# Side-chain changes in a minibinder against a Bro-N domain-containing protein

The target is a Bro-N domain-containing protein from Bacteroidales.

Target sequence: MFQTFLINGKNKRYAMIKIGNFEIEYDRNAPERVAVKIETDKNGEVWLSKCDIARAYDVFVQSVNAGLKSLAKTGDFDEYTDVRVEHFIYNGKNCSTDLYGLKTIVALGFRMKGLKCEAFRKWAARRLAESFEAKKNTVILCMTGEKRKGLN

Starting binder: MILYSELSESRKENFIEELEEVLEDLEEGDEWARDYIEDLKYFFDDEEEAKKALEGLLEAVRADDPEAFAELGYYFQYNNDLPEEEREEILQ

Predicted starting complex, target first:
Amino acid sequence: MFQTFLINGKNKRYAMIKIGNFEIEYDRNAPERVAVKIETDKNGEVWLSKCDIARAYDVFVQSVNAGLKSLAKTGDFDEYTDVRVEHFIYNGKNCSTDLYGLKTIVALGFRMKGLKCEAFRKWAARRLAESFEAKKNTVILCMTGEKRKGLN
Amino acid sequence: MILYSELSESRKENFIEELEEVLEDLEEGDEWARDYIEDLKYFFDDEEEAKKALEGLLEAVRADDPEAFAELGYYFQYNNDLPEEEREEILQ
């Protein structure tokens, strides 16, 4: 996986380190049709760099930085447990990049500002509501049967 | 790591909206917006200069300036994936 950068008038190619993928299909002329694609590896995991997260949400990387600060302040992100450091060699030098897991990627969509982030939040709310619709009869029966004890 | 010349019109519009919202929220004292510019204060004289730099970036993107990212873009596109030599080259 390589990305081309124009640096000082020269094209440079760099390896892009990631596991799985996270994409938001968004059309500003039909934002209600937003679709989110989550592609996991064989272990069900997604790990993306800050740059890949910023690209997925169509924001500057600084929005990702601000989002991570916000999550850390509320205890929803811990740099020691929620970050994976990947190492690689480039031009004979040891290099590394920080990767962020799916939990953090999703949480960032709720902390960052922007049109794609807003569309993602609406999509997530719909998916969550649909999940409760699918399970409502089971929950209702369990709560009714289990909660009657002890009223005397 | 996103070069300005590689941006679609949709992405340019998203960046404009992001910068406009950040600048508006800064005037209102929003905590997230202050976190957004906090790292920039280490590269500029103070918070006011950092805000002016964001305003300059917004004006450059609105004008479709191919060099919009040359000055402030380094701070917003810093990528740990790049070797140290290339990061220094971008930041010059």

All structures and binding effects described here come from computation rather than measurement.

## The binder's helices and N-terminus

In the first step, L19S+F76L+E85Q seems neutral for predicted binding, and the starting design remains the reference. Binder Leu19 in helix 1 and Phe76 in helix 4 both rest against target Phe60. The smaller replacements give this up, and Leu76 keeps only its packing on target Gln62. In helix 5, Gln85 trades a salt bridge to target Lys93 for contact with target Tyr14, Phe88 and Tyr90 and a hydrogen bond to the Ala15 backbone. The binder shifts position, and the gains may offset the losses.

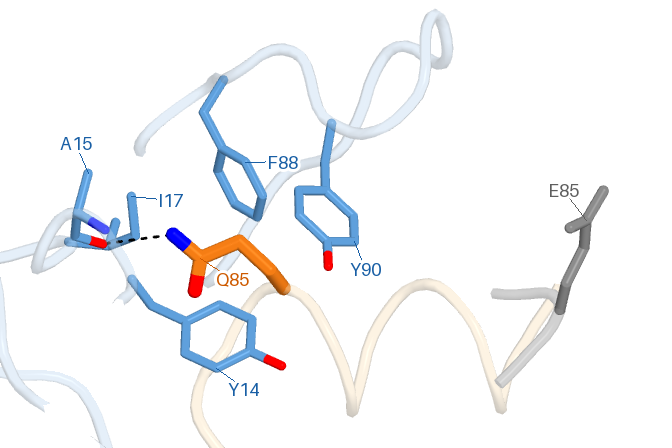
E85Q near target Tyr14, Ala15, Phe88 and Tyr90, with the old binder laid onto the new pose, the old side chain gray, the new one orange and target residues blue. Throughout, dashed lines are the polar contacts of just the one model drawn; only those that persist from model to model count as bonds in the text.

Predicted binding with D35N+Y36F+E86N worsens. In helix 2, the neutral Asn35 cannot keep the salt bridge to target Lys73. Phe36 exchanges contact with target Ala66 for Phe60 and loses the backbone hydrogen bond to Gln62. In helix 5, Asn86 gives up a salt bridge to target Lys12 and a hydrogen bond to Tyr14, meeting Tyr90 instead. Removing acids that face lysines is a plausible cause, but the pose also moves and no single change can be blamed.

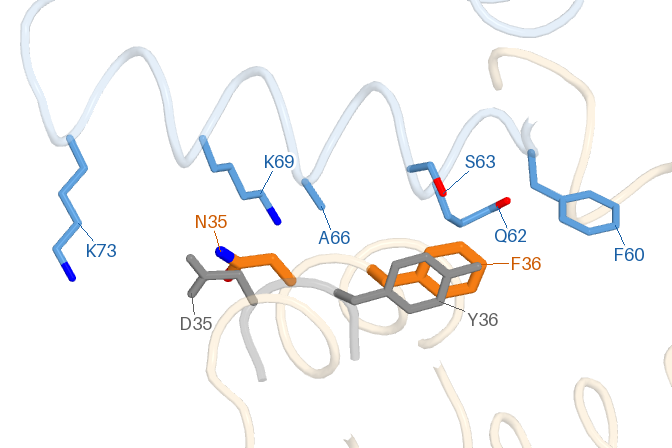
Y36F and D35N with target Phe60, Gln62, Ser63, Ala66, Lys69 and Lys73.

The I2S variant is predicted to engage the target more strongly than the reference does, and it becomes the new reference. Ile2, in the binder's N-terminal loop, only grazes target Phe5, and serine makes no lasting contact. Elsewhere, binder Trp32 gains packing on target Arg111 and Met112, while binder Phe76 loses its backbone hydrogen bond to target Val61. A polar residue may suit this loosely engaged end, though the local contacts do not explain the gain.

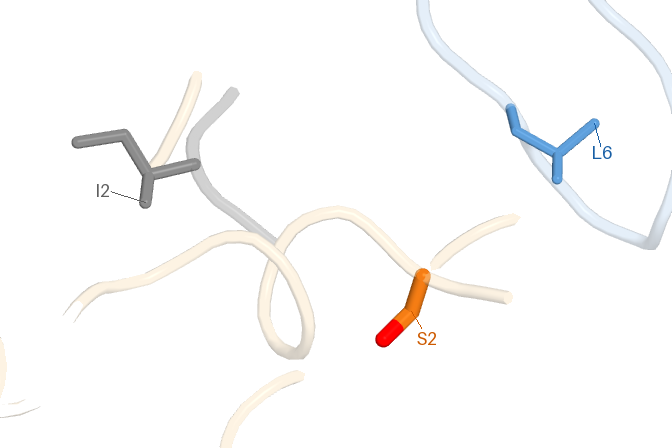
I2S near target Leu6, with the old binder laid onto the new pose.

What happens to predicted binding with D39S is that it falls sharply. Asp39, in binder helix 2, forms a salt bridge with target Lys69. Serine is short and uncharged, and merely brushes target Gln62 and Asn65. Binder Tyr36 also loses its backbone hydrogen bond to target Gln62. Because this change is made alone, it is good evidence that the position favors an acid opposite the lysine.

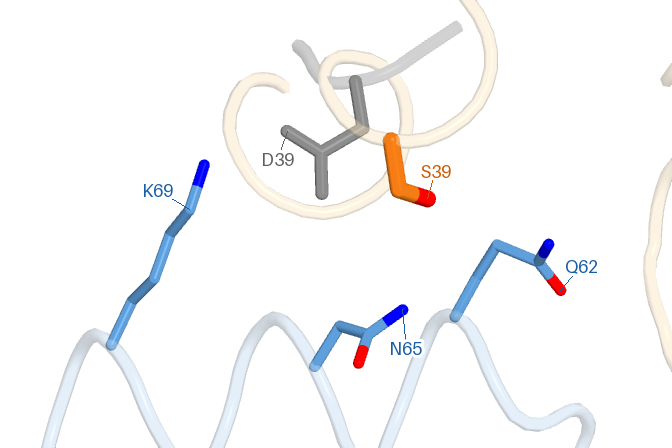
D39S with target Gln62, Asn65 and Lys69.

## The binder's C-terminal region and the surroundings of target Phe60

When D81L is introduced, the modelled complex is weaker. Binder Asp81 lies in the loop before helix 5. In the reference it packs on target Cys51 and pairs with Arg55, despite the like charge of target Asp52 nearby. Leucine loses the salt bridge and hardly reaches Cys51. This charged surface apparently offers a hydrophobic side chain little in return.

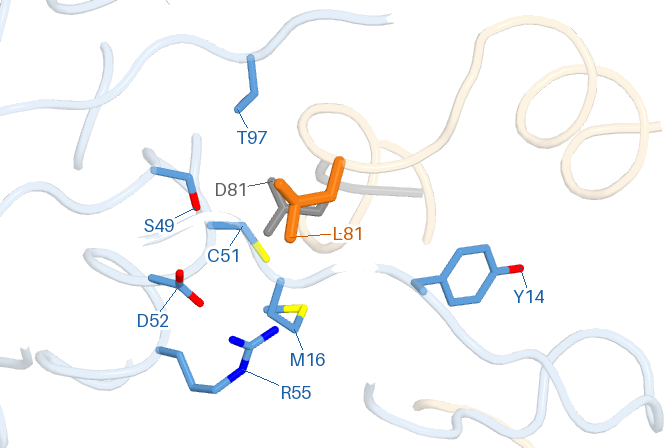
D81L with target Cys51, Asp52, Arg55 and Thr97.

On a first look, L57I seems to hurt predicted binding. Leu57, in binder helix 3, packs against target Phe60, whereas isoleucine only skims the ring. The two residues are the same size, but isoleucine branches closer to the backbone, which probably suits both the contact and the helix less well. Binder Trp32 also loses its packing on target Arg111 and Met112.

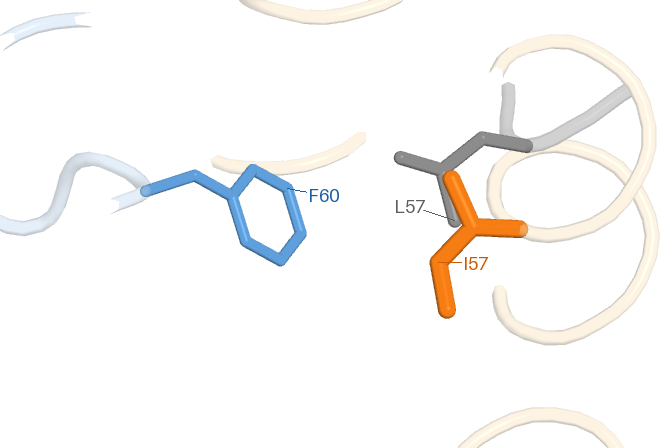
L57I beside target Phe60.

Predicted binding with E6Q+F15Q+E18N worsens greatly. Binder Glu6, in the N-terminal loop, has little contact to lose. In helix 1, however, Phe15 and Glu18 both cover target Val59 and Phe60, and Glu18 hydrogen-bonds to target Ser63 and the Phe60 backbone. In the shifted pose, Gln15 bonds to target Asp58, and Asn18 to the backbones of Asp58 and Leu115. These polar contacts seem a poor substitute for covering a hydrophobic patch, although the changes are not tested separately.

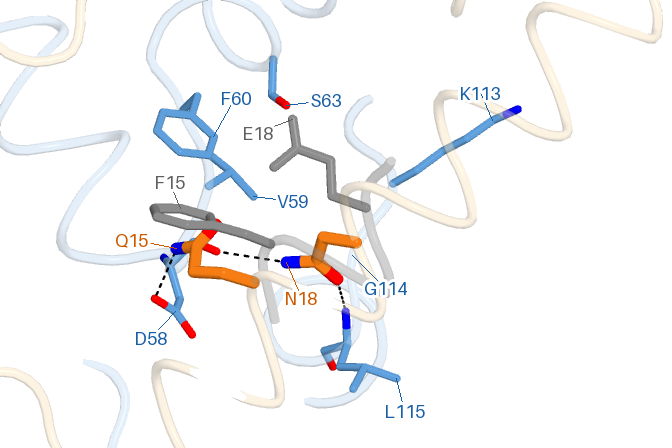
E18N and F15Q with target Asp58, Val59, Phe60, Ser63 and Leu115.

The E89F variant is expected to engage the target less strongly than the reference does. Glu89, in binder helix 5, forms a salt bridge with target Lys12, and phenylalanine finds no stable partner. New salt bridges appear elsewhere, from binder Glu17 to target Arg28 and from binder Glu38 to target Lys69, but evidently do not compensate. The likely cost is an ion pair exchanged for an exposed ring.

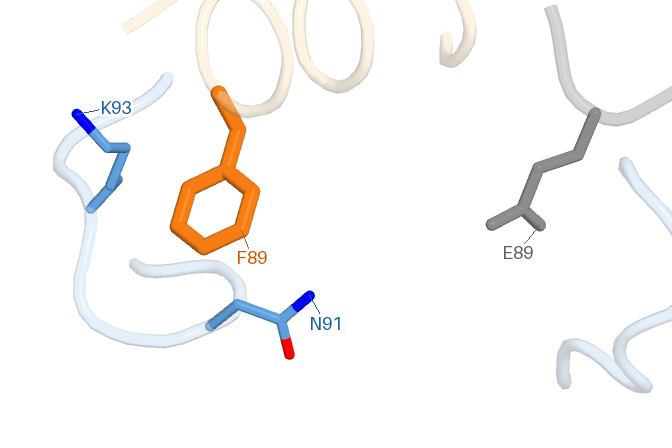
E89F near target Asn91 and Lys93, with the old binder laid onto the new pose.

With D35G+D81N+E89Q, computed binding goes down steeply. The binder loses its salt bridges from these positions to target Lys73, Arg55 and Lys12, respectively, and the pose shifts. Gly35 scarcely meets target Ala66 and Lys69, and glycine may also destabilize helix 2. Asn81 and Gln89 resemble the acids they replace but hold no steady contact, which suggests that charge matters here beyond shape.

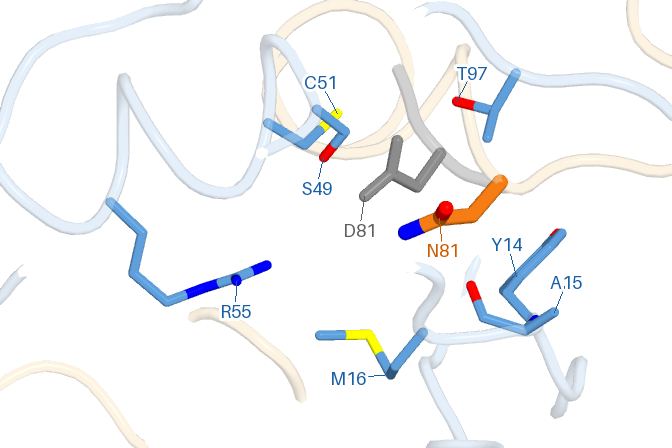
D81N with target Cys51, Arg55 and Thr97.

## Helix 1 and the flanking loops

When F15Y is introduced, the predicted complex is tighter, and this design becomes the reference. Binder Tyr15 keeps the packing on target Val59 and Phe60, though not on Asp58. Its neighbor Asn14 moves its hydrogen bonding from target Asp58 to the backbones of Leu115 and Lys116. Tyrosine preserves the aromatic cover that glutamine lacked, and its hydroxyl may suit the polar edge of the patch, although it forms no evident bond to the target.

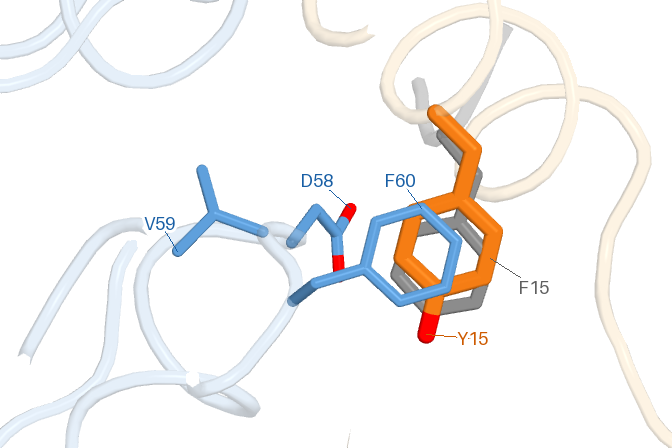
F15Y with target Asp58, Val59 and Phe60.

At first sight, L3N seems to hurt predicted binding. Neither leucine nor asparagine at this position in the binder's N-terminal loop has a lasting contact with the target, and the only difference elsewhere is new packing of binder Asp81 on target Cys51. The contacts leave the decline unexplained, and the benefit of I2S does not extend to every polar change at this end.

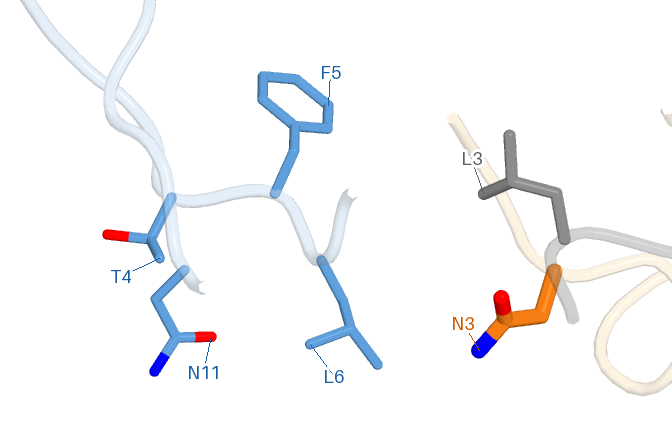
L3N near target Thr4, Phe5, Leu6 and Asn11.

Predicted binding with E17F holds, so the change is not kept at this step. Glu17, in binder helix 1, packs on target Leu115, and phenylalanine extends the contact to Gly114 and Glu118. Binder Asp30 gains a salt bridge to target Lys113, while binder Asn14 loses its hydrogen bond to the target's Leu115 backbone. The ring fits, but a broader contact does not by itself bring an advantage.

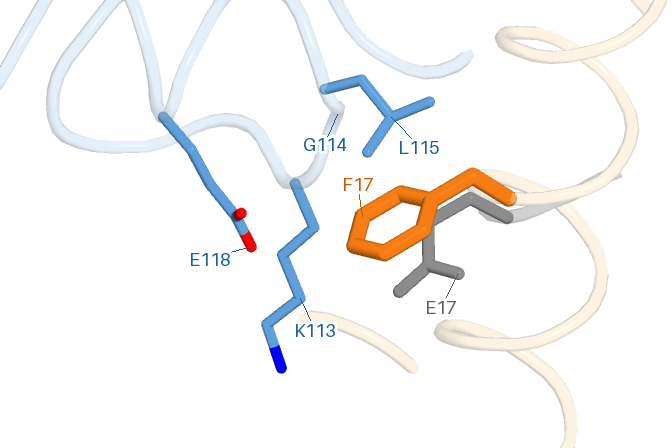
E17F with target Lys113, Gly114, Leu115 and Glu118.

The Y78R variant is predicted to engage the target about as strongly as the reference does, and the reference stays. In the binder loop after helix 4, tyrosine and arginine alike only graze target Val61 and Asn65. The tolerance of such different side chains suggests that this position contributes little.

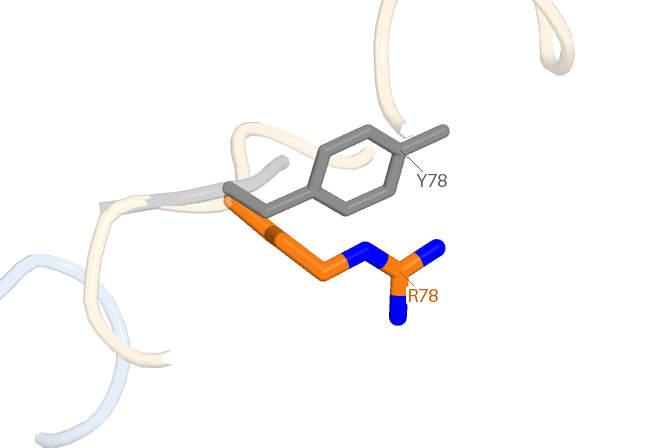
Y78R, with no target residue close enough to be drawn.

With S10D+E21Y+N79Y, expected binding goes down by a large margin. In binder helix 1, Asp10 remains at the fringe, near target Tyr26 and Arg28. Tyr21 still packs on target Lys113 but removes a negative charge beside it. In the loop, Tyr79 loses the faint contacts of asparagine with target Lys50, Cys51 and Val61. Backbone hydrogen bonds also disappear between binder Asn14 and target Leu115 and Lys116, and between binder Tyr36 and target Gln62. The cost may therefore be indirect, since the changed positions themselves lose little contact.

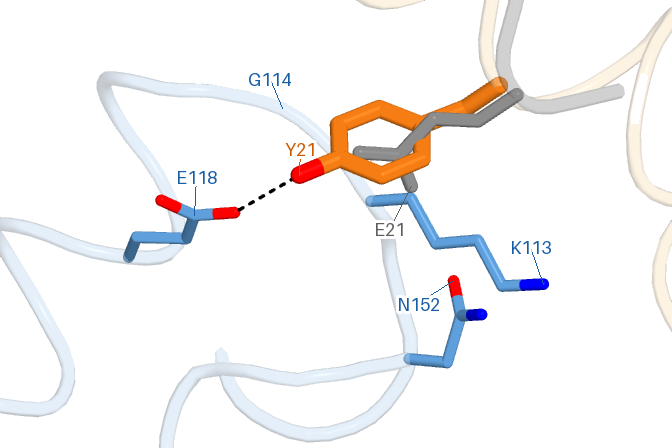
E21Y with target Lys113, Gly114 and Glu118.

When N14Y+A70F+D81H is introduced, the modelled complex is much weaker. Binder Tyr14 spreads over target Tyr26, Asp58, Leu115 and Lys116, but loses the hydrogen bonds that asparagine makes to the target backbone. Position 70, in binder helix 4, stays out of contact, so any effect of its added bulk probably arises within the binder. Binder Asp81, which in this reference lies on target Thr97 near Asp98, gives way to a histidine that only brushes Cys51. Any of these changes could contribute.

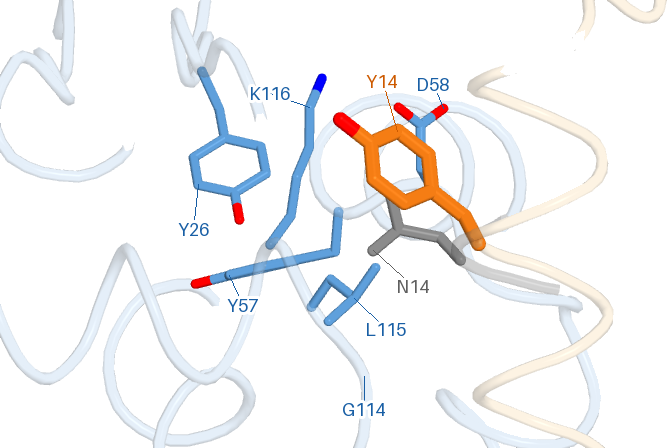
N14Y with target Tyr26, Asp58, Leu115 and Lys116.

## Helix 2 and the surface around target Ala66

On a first look, E17F+W32F+Y75A seems to help predicted binding, and all three changes are carried forward. Binder Phe17 again covers target Gly114, Leu115 and Glu118. In helix 2, Phe32 loses the hydrogen bond from tryptophan to the target's Arg111 backbone, but retains Ser63, Ala66 and Lys113 and adds Gly67 and Met112. Position 75, in binder helix 4, makes no steady contact before or after. The smaller ring at position 32 may seat better, and E17F alone is neutral, but Y75A or the combination could equally account for the gain.

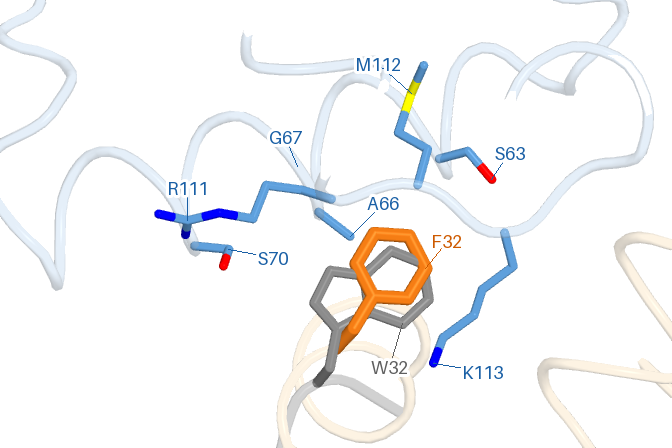
W32F with target Ser63, Ala66, Gly67, Arg111, Met112 and Lys113.

Predicted binding with F32I+L40F+E85K worsens severely. Binder Ile32 leaves the site that phenylalanine fills and contacts only target Ser70. Further along helix 2, Phe40 packs on target Gln62 as leucine does, while binder position 85 has no stable contact with either charge. The pose shifts, and binder Tyr36 and Phe76 lose backbone hydrogen bonds to target Gln62 and Val61, respectively. Loss of the ring at position 32 is the most visible explanation, though it is not isolated.

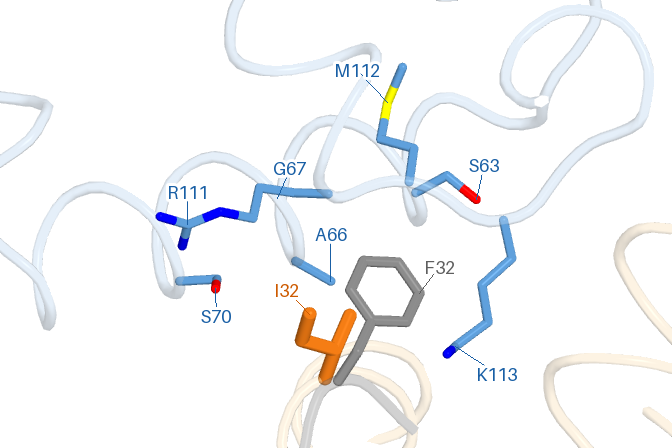
F32I with target Ser63, Ala66, Gly67, Ser70, Met112 and Lys113.

## The resulting design

The best design carries I2S+F15Y+E17F+W32F+Y75A. Its interface is modelled with confidence, and its predicted binding is far better than that of the starting design.

Final binder: MSLYSELSESRKENYIFELEEVLEDLEEGDEFARDYIEDLKYFFDDEEEAKKALEGLLEAVRADDPEAFAELGYAFQYNNDLPEEEREEILQ

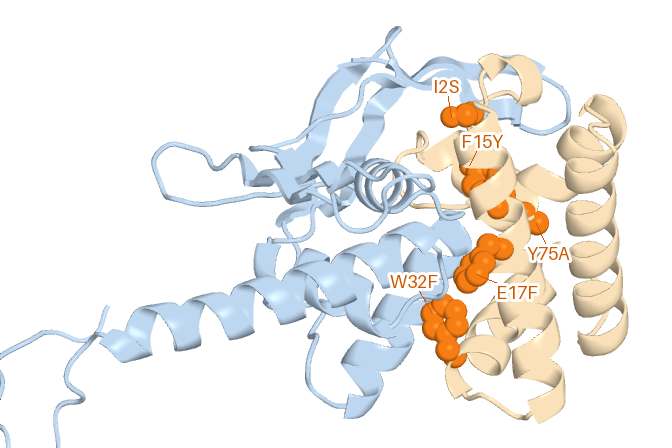
The whole final complex, with the target pale blue, the binder pale orange and the side chains that differ from the start as orange spheres.

## What the target wants from a binder

The predictions favor hydrophobic cover for target Val59 and Phe60. Binder position 15 does best with tyrosine and position 57 prefers leucine to isoleucine, while Leu19, Phe69 and Phe76 also surround the target's ring. Binder Glu18 adds both packing and hydrogen bonds there. Nearby, the surface formed by target Ser63, Ala66, Gly67, Met112 and Lys113 appears to want an aromatic residue at binder position 32, with Tyr36 alongside, although that evidence comes from combined changes.

Around this center, the predictions favor acids facing the target's basic residues. The clearest case is binder Asp39 opposite target Lys69. Binder Glu31 and Asp35 pair with target Lys73, Asp25 and Asp30 with Lys113, and Glu86 with Lys12. Binder Asp81 and Glu89 are also worth retaining, even though their contacts vary between models. At the margins, serine is favored at binder position 2 and leucine at position 3 for reasons the contacts do not reveal, while positions 17 and 78 tolerate quite different side chains.

The changes to avoid, on these predictions, are neutralizing the acids at binder positions 39, 81 and 89, stripping the cover from target Phe60, removing the ring at binder position 32, and placing hydrophobic side chains where the target offers them nothing to pack against.